Q: What is the target, and where does the binder sit?

A: It is a DUF2939 domain-containing protein from Pseudomonadota. The site is a largely hydrophobic surface formed by helices, strands and loops.

Q: The target sequence is: MKKRWQIALLALVLFAAGGWVWGSPYYTLWQMKHAAEARDIDALARHIDFPMVRESVKAQLSARTGAEGGGVLGALVRAGIADTVVDAAVSPEGMRFIFAAAPLAETPRPDTIKLKANEMRYRRVAFGRFLLTRKDGAALEFRLHGANWVLTDLRLPPDAFH

The starting 70-residue minibinder is: FSEEEAKRLAAEQEADYSEEQIEMSKRLTRVIAEIFVSAFGGDGKLSDDQAEYVHINVMAIALLARRARQ

Computed backbone of the complex, before any changes:
């Protein structure tokens, strides 16, 4: 029979592990939001795998042009401008301009309007994967790399280009 | 970049593309930017002026990256 303190220690470890499993996505998101608010793009970038996100977006654009048979989006991809835009926008330099343009300069909107239109919703889909999803179908996917959550995929809304 | 320099670089990058292609590139940039802003930046939507600012600077980055490869 194992000693009682070994059982108590195991219970404590399992409780702490459970707390980390449940809470670490929220901590990562909090860190990234604070980094963006501070314009600390280097801190933000620690949680973004830019090559993987770029490849995710490029793959989606190629798949959409294949399925659609070559509309205006197909012309964009065939000309190479889509890859160029994705590479420039999905980069530390691109993030700097995106977050410089955005929310610290905007007048605050009522929370209800914000919640309706552009609220990202957290959804855990596996031990090492969670999503931020938007009503229009856009999503950001995070994967656990070691002990750190890293953004690896970006899903474009299905109706973005019609 | 200064605002004038970014516009000059963006114009140079855009010179190789049709107006339709440029318009779709603006839409792509806006979609990507609004997704990141929704997640981490607060209000979620960019105004037309904010989206244009991002587009100009993204095209400027793209030109400099293209020059570095050549």
């Amino acid at each position: 029979m194992k000693k009682r303190w070994q059982i108590a220690l195991l219970a404590l470890v399992l409780f702490a592990a459970g707390g980390w499993v449940w809470g670490s996505p929220y901590y990562t998101l909090w860190q990234m939001k604070h980094a963006a608010e501070a314009r600390d793009i280097d801190a933000l970038a620690r949680h973004i795998d830019f090559p993987m996100v770029r490849e995710s977006v490029k793959a989606q654009l190629s798949a959409r042009t294949g399925a659609e048979g070559g509309g205006v989006l197909g012309a964009l991809v065939r000309a190479g401008i889509a890859d160029t835009v994705v590479d420039a926008a999905v980069s530390p330099e691109g993030m700097r301009f995106i977050f410089a343009a955005a929310p610290l300069a905007e007048t605050p909107r009522p929370d209800t309007i914000k919640l309706k239109a552009n609220e990202m919703r957290y959804r855990r889909v596996a031990f090492g994967r969670f999503l931020l999803t938007r009503k229009d179908g856009a999503a950001l996917e995070f994967r656990l790399h070691g002990a750190n959550w890293v953004l690896t995929d970006l899903r474009l809304p299905p109706d973005a280009f019609h | 970049f200064s605002e004038e320099e970014a516009k000059r670089l963006a114009a140079e990058q855009e010179a190789d593309y049709s107006e339709e292609q440029i318009e779709m590139s603006k839409r792509l940039t806006r979609v990507i930017a609004e997704i990141f802003v929704s997640a981490f930046g607060g209000d979620g939507k960019l105004s037309d002026d904010q989206a244009e600012y991002v587009h100009i600077n993204v095209m400027a980055i793209a030109l400099l990256a293209r020059r570095a490869r050549q």

How much of what follows is measured?

A: None: every structure is a computed model, and every binding outcome is a prediction drawn from it.

Q: Binder loop residue Gly41 grazes target Phe99 and Pro103, while Gln50, in helix 3, touches target Ala101 and hydrogen-bonds to its backbone. How would a candidate carrying Gly41Ile and Gln50Glu fare?

A: Likely on par with the start, which remains the parent, the design to beat. Ile41 meets target Ala36 and Phe99, while Glu50 loses the hydrogen bond. The effects may be small or may cancel.

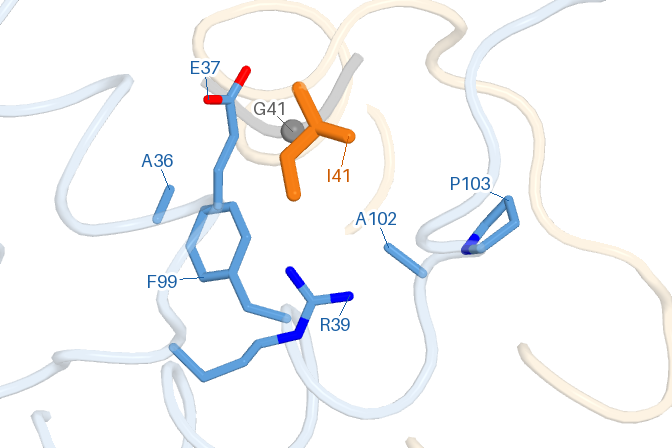
Gly41Ile, with the old residue gray, the new orange, and target residues including Ala36, Phe99 and Pro103 blue. Dashes in these pictures mark polar contacts in a single prediction; the discussion ignores those that don't recur across predictions.

Q: Val54, in binder helix 3, rests against target Ile98. Does Val54Lys lose affinity?

A: Yes, a loss is predicted. Lys54 keeps that contact and hydrogen-bonds to the backbone of target Phe97, Ile98 and Ala100, but the binder loses its Gln50 hydrogen bond and contacts with target Ala102. Accommodating a long, charged side chain here probably costs more than the new bonds repay.

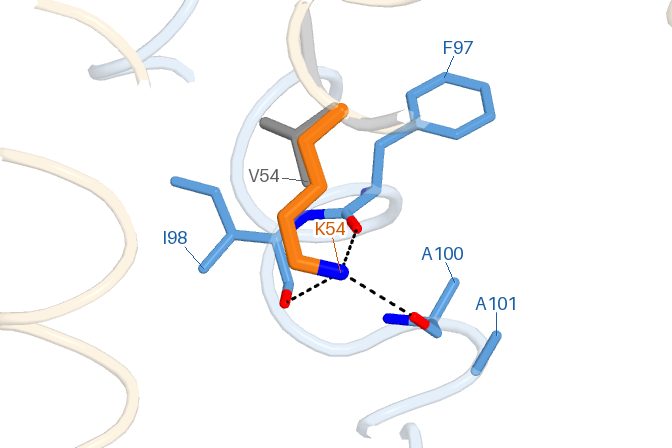
Val54Lys beside target Phe97, Ile98, Ala100 and Ala101.

Q: Binder loop residue Tyr17 touches target Ala79 and Ile81. Would Tyr17Trp, with Val54Ile beside target Ile98, improve on the parent?

A: Yes, an improvement is predicted, and this becomes the parent. Trp17 keeps only target Ile81, while Ile54 spans target Ile98 and Ala101. Binder Gln21 and Met59 take over contacts with target Ile81 and Val85, respectively. Larger hydrophobic side chains may fit more closely, though either mutation could be responsible.

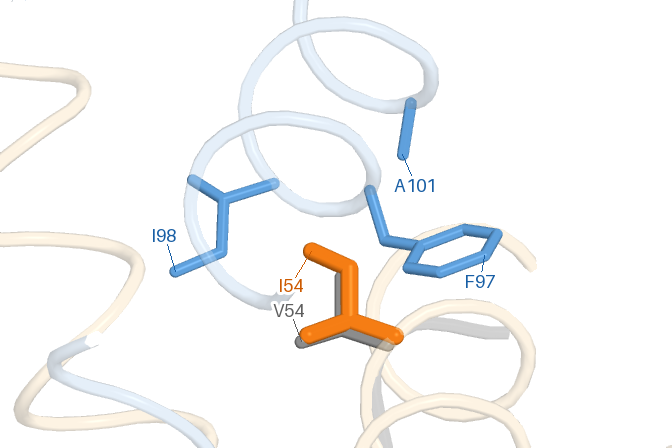
Val54Ile beside target Phe97, Ile98 and Ala101.

Q: Binder Gln50 still hydrogen-bonds to target Ala101. Does Gln50Glu alone hurt or help?

A: Neither, by prediction, so the parent stays. Glutamate still touches target Ala101 but cannot donate a hydrogen bond, suggesting that this bond contributes little.

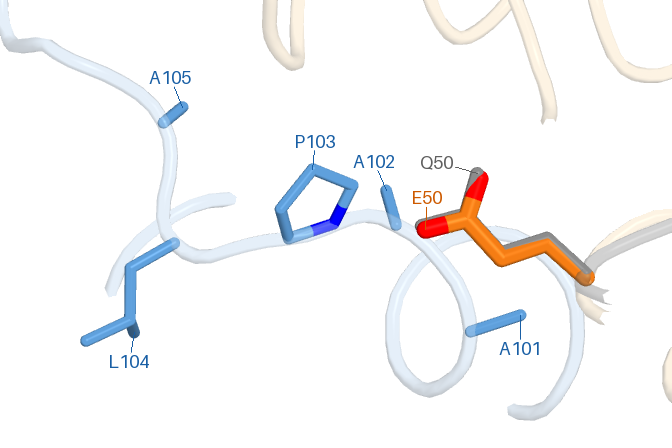
Gln50Glu near target Ala101, Ala102 and Pro103.

Q: In binder helix 3, Ile54 touches target Ile98 and Ala101, while Ile56 has no lasting target contact. How would Ile54Val with Ile56Thr fare?

A: Likely level with the parent, which is kept. Val54 gives up target Ala101, and Thr56 makes no lasting contact either. This hints that Trp17 drove the earlier gain, although the change at 56 clouds the comparison.

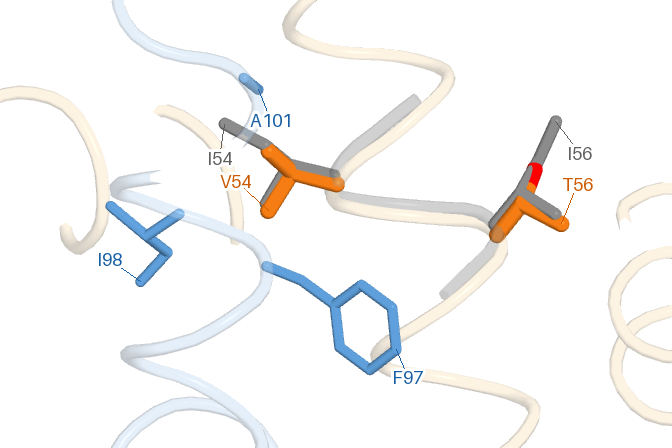
Ile54Val and Ile56Thr with target Phe97, Ile98 and Ala101.

Q: Phe1, at the binder's amino terminus, lies against target Phe97. Does Phe1Tyr lose affinity?

A: No, predicted affinity is preserved, and the parent stays. Tyr1 only brushes target Phe97, so this terminal contact seems dispensable.

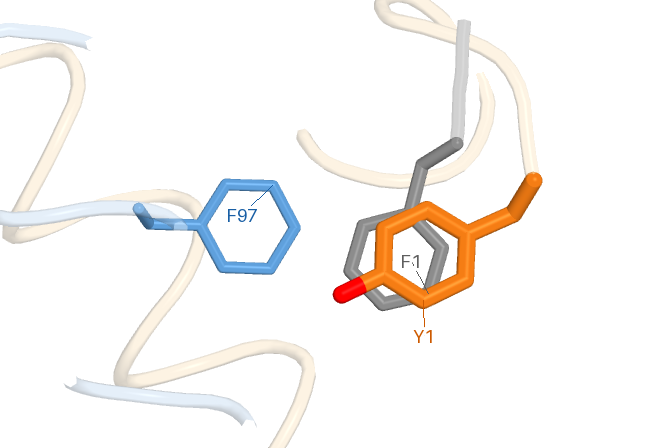
Phe1Tyr near target Phe97.

Q: Ile35, in binder helix 2, contacts target Ala138, Leu140, Leu154 and Leu156. Would Ile35Val, with Ile54Lys beside target Ile98 and Ala101, be an improvement?

A: No, a large setback is predicted. Val35 retains only target Leu140 and Leu154. Lys54 again bonds to the target backbone, while the binder's Gln50 bond and Val37 contact disappear. Lysine is the likelier culprit, given its earlier result alone.

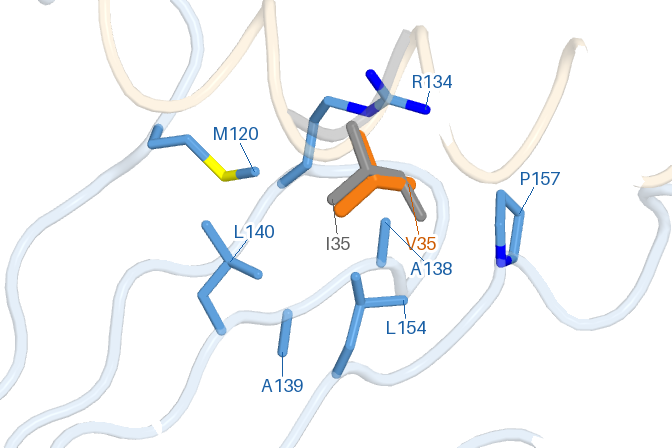
Ile35Val among target Ala138, Leu140 and Leu154.

Q: Val31, in binder helix 2, touches target Pro157 and Ala160. Say whether Val31Ile hurts or helps.

A: Neither is expected, so the parent stands. Ile31 also reaches target Phe161, but the extra contact apparently adds little.

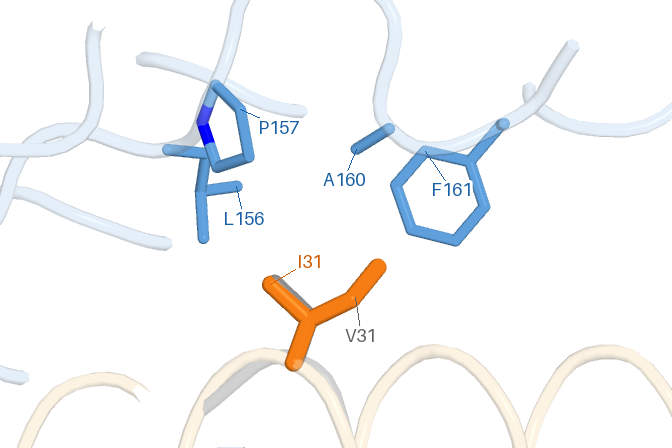
Val31Ile beside target Pro157, Ala160 and Phe161.

Q: Met24, in the same helix, lies against target Val72, Leu76 and Phe161. Were the binder to carry Met24Ile along with Val31Ile, how would it fare?

A: Likely on par, and neither is kept. Ile31 again reaches target Phe161, while Ile24 merely skims target Arg78 and Phe161. Methionine's reach seems unnecessary, at least in this pairing.

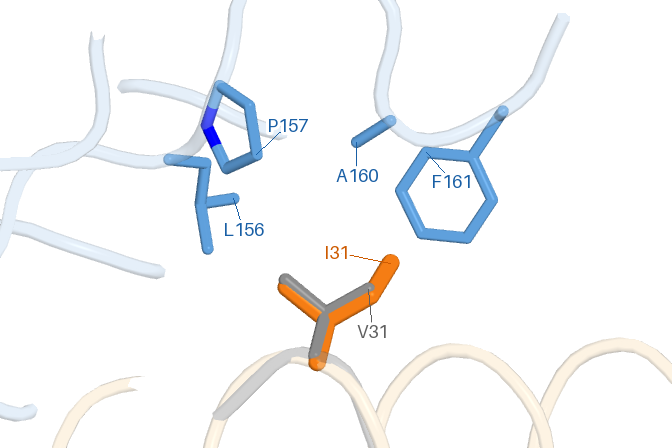
Val31Ile with target Leu156, Pro157, Ala160 and Phe161.

Q: Thr29, in binder helix 2, grazes target Val85, and Met59, in helix 3, rests on it. Does Thr29Trp with Met59Ile lose affinity?

A: Yes, the predicted loss is large. Trp29 only brushes target Val85 and Ala89, Ile59 scarcely reaches that valine, and binder Ile35 loses target Leu156. The bulky ring or the branched isoleucine may disturb how the helices sit, but their effects cannot be separated.

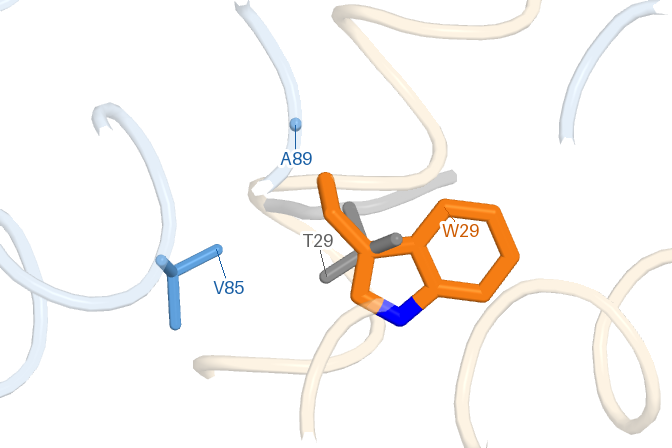
Thr29Trp near target Val85 and Ala89.

Q: In binder helix 2, Phe36 sits among target Met95, Phe99, Leu151 and Leu154, and Val37 touches target Ala102. Would Phe36Trp with Val37Met improve on the parent?

A: No, it is a predicted setback. Trp36 trades target Phe99 for Ile48, Val90 and Ile98, and hydrogen-bonds to the backbone of target Ala89. Met37 meets target Ile98 and Phe99, while binder Ala39 loses target Met120. The pair may overfill the space, so added contacts need not mean a better fit.

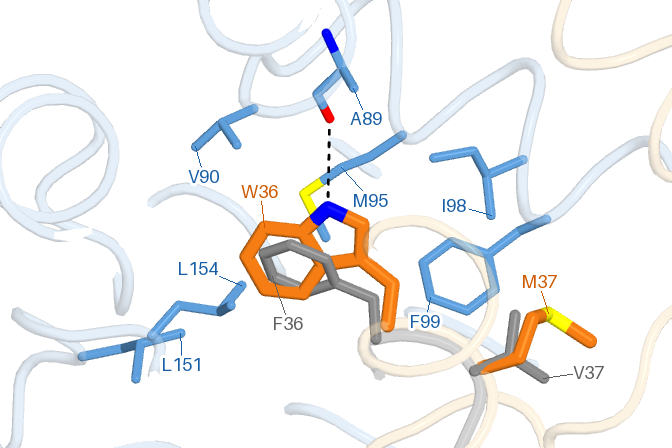
Phe36Trp and Val37Met among target Ala89, Met95, Ile98, Phe99 and Leu154.

Q: Binder Gln50 and Ile54 both touch target Ala101, and Ile54 also meets target Ile98. Does Gln50Asn with Ile54Thr hurt or help?

A: It hurts predicted binding. Asn50 preserves the backbone hydrogen bond, while Thr54 touches only target Ile98. Similarly sized valine is tolerated at 54, so threonine's polarity is a plausible cause, though Asn50 may contribute.

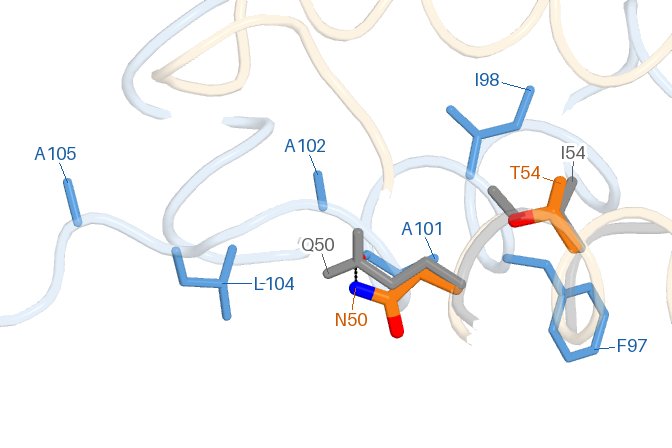
Gln50Asn and Ile54Thr beside target Ile98 and Ala101.

Q: Asn57, in binder helix 3, lies against target Phe97. How would Asn57Phe fare?

A: Likely better than the parent, which it replaces. Phe57 contacts the same target ring, while binder Phe1 lets go of it. A nonpolar side chain plausibly suits that aromatic surface better than an amide, at least in this parent.

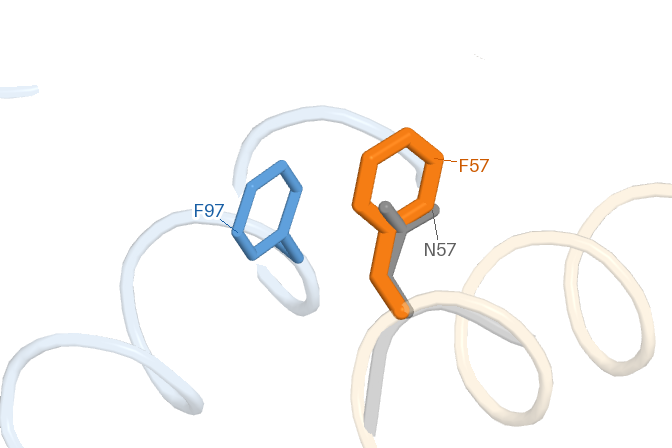
Asn57Phe beside target Phe97.

Q: Binder Phe1 now lacks a stable target contact, and loop residue Lys45 grazes target Asn118. Does Phe1Met with Lys45Glu lose affinity?

A: No, it gains predicted affinity, and both mutations carry forward. Met1 only brushes target Phe97, and Glu45 only brushes target Asn118, so the contacts do not explain the gain.

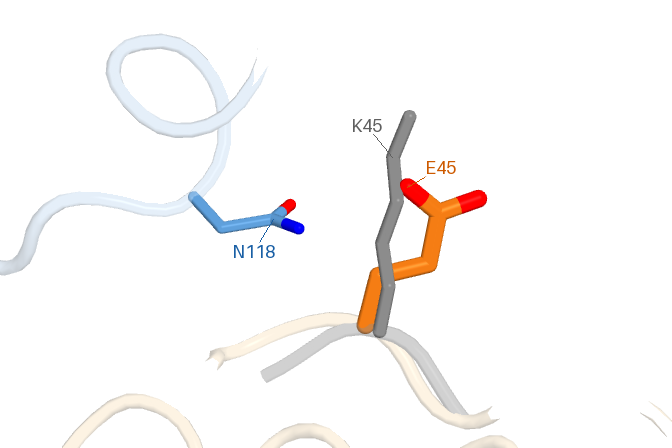
Lys45Glu near target Asn118.

Q: With binder Glu45 near target Asn118 and binder Phe57 on target Phe97, would the reversions Glu45Lys and Phe57Asn be an improvement?

A: No, the prediction is a lateral move, and the parent stays. Lys45 settles against target Asn118, whose backbone gains a hydrogen bond from binder Ser38, and Asn57 still touches target Phe97. The new contacts may offset losing the ring, or Met1 may matter more than its contacts suggest.

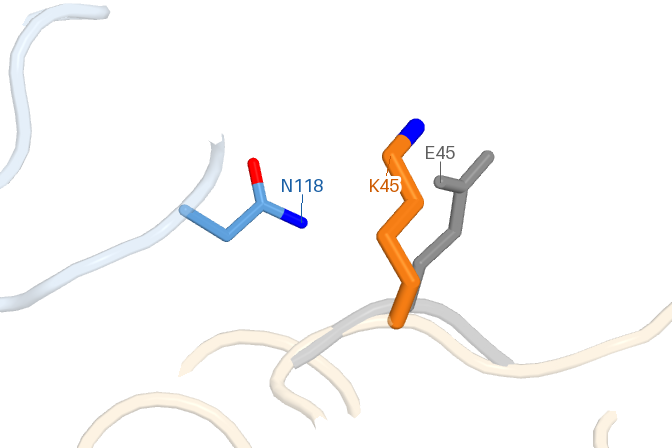
Glu45Lys near target Asn118.

Q: Binder Glu45 has only that glancing contact with target Asn118. Does Glu45Gln hurt or help?

A: Neither, in the model, so glutamate stays. Gln45 touches just as lightly, and binder Arg27 loses a hydrogen bond to the backbone of target Ala160. A negative charge at 45 appears unnecessary.

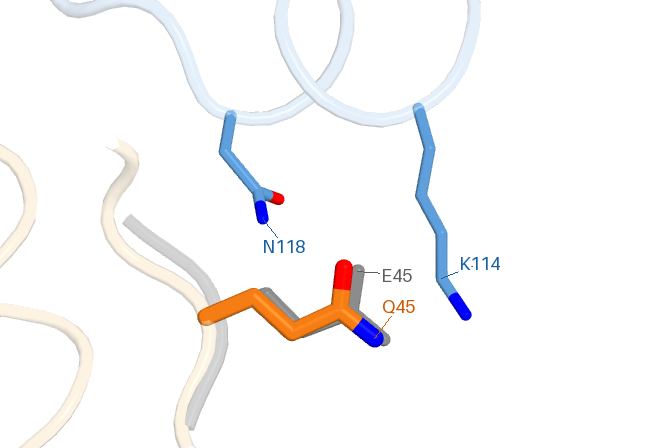
Glu45Gln near target Lys114 and Asn118.

Q: Binder Phe57 rests on target Phe97. How would a candidate carrying Phe57Met compare?

A: Likely on par with the parent, which is retained. Met57 keeps the contact, though binder Glu20 loses target Val72. An aromatic ring therefore seems optional at 57.

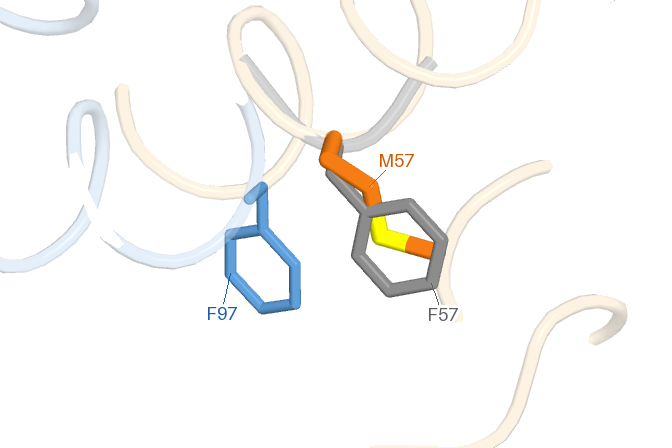
Phe57Met beside target Phe97.

Q: In binder helix 2, Thr29 skims target Val85 and Ala39 touches target Met120. Does Thr29Met with Ala39Val lose affinity?

A: Yes, predicted affinity falls. Met29 rests on target Val85 and Val39 adds target Leu140, but binder Val31 loses target Pro157. Extra bulk at either position may nudge the helix out of place.

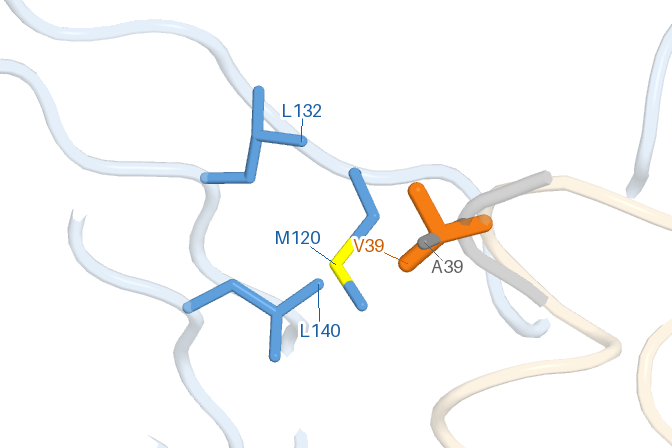
Ala39Val among target Met120, Leu132 and Leu140.

Q: Binder Ile35 still contacts target Ala138, Leu140, Leu154 and Leu156. Would Ile35Val alone improve on the parent?

A: No, it is predicted to perform about equally, so it is not kept. Val35 holds target Leu140 and Leu154, while binder Val31 picks up target Leu156, perhaps compensating. This supports Lys54 as the main problem in the earlier pairing, although the parent differs.

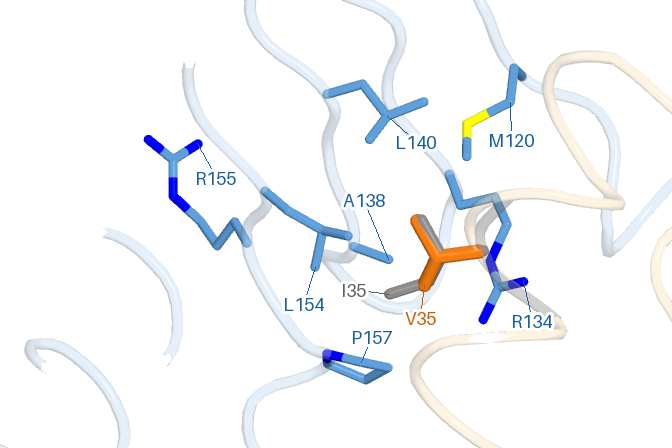
Ile35Val with target Ala138, Leu140, Leu154 and Pro157.

Q: Which design is best overall?

A: The one carrying Phe1Met, Tyr17Trp, Lys45Glu, Val54Ile and Asn57Phe. It is predicted to bind far better than the start, with a confidently modeled interface.

Its sequence is: MSEEEAKRLAAEQEADWSEEQIEMSKRLTRVIAEIFVSAFGGDGELSDDQAEYIHIFVMAIALLARRARQ

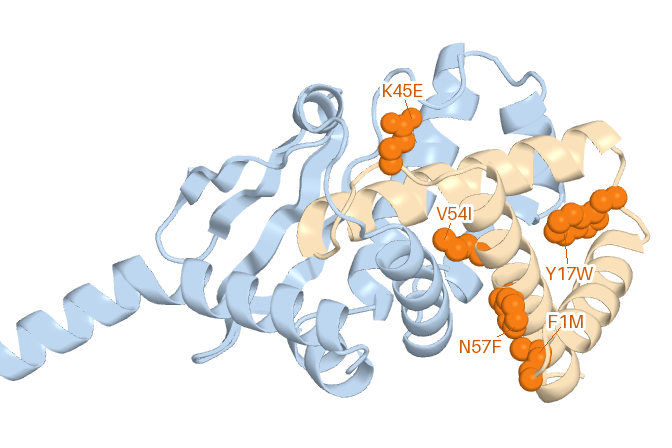
The final complex, with the target pale blue, the binder pale orange, and side chains that differ from the start as orange spheres.

Q: What does this target want from a binder?

A: The predictions favor two helices presenting well-fitted hydrophobic side chains. On binder helix 2, Leu28 meets target Leu61 and Val85, Ile35 meets target Leu140 and Leu154, Phe36 meets target Met95 and Phe99, and Phe40 meets target Met32 and Phe142. Binder Arg27 and Ser38 add hydrogen bonds to target Ala160 and Arg134, respectively. Of these binder positions, only 35 is varied alone, and valine serves there too.

Binder helix 3 covers target Phe97, Ile98 and Ala101. The models favor isoleucine or valine at 54 and phenylalanine or methionine at 57, though the advantage over asparagine may depend on context. Binder Trp17, against target Ile81, and Met1 are worth keeping, although neither has a separately established benefit. Positions 31, 45 and 50 tolerate modest changes.

The predictions argue most directly against lysine at binder position 54. More tentatively, because the mutations come in pairs, they disfavor threonine there and extra bulk at 29, 36, 37 and 39, even when it brings new contacts.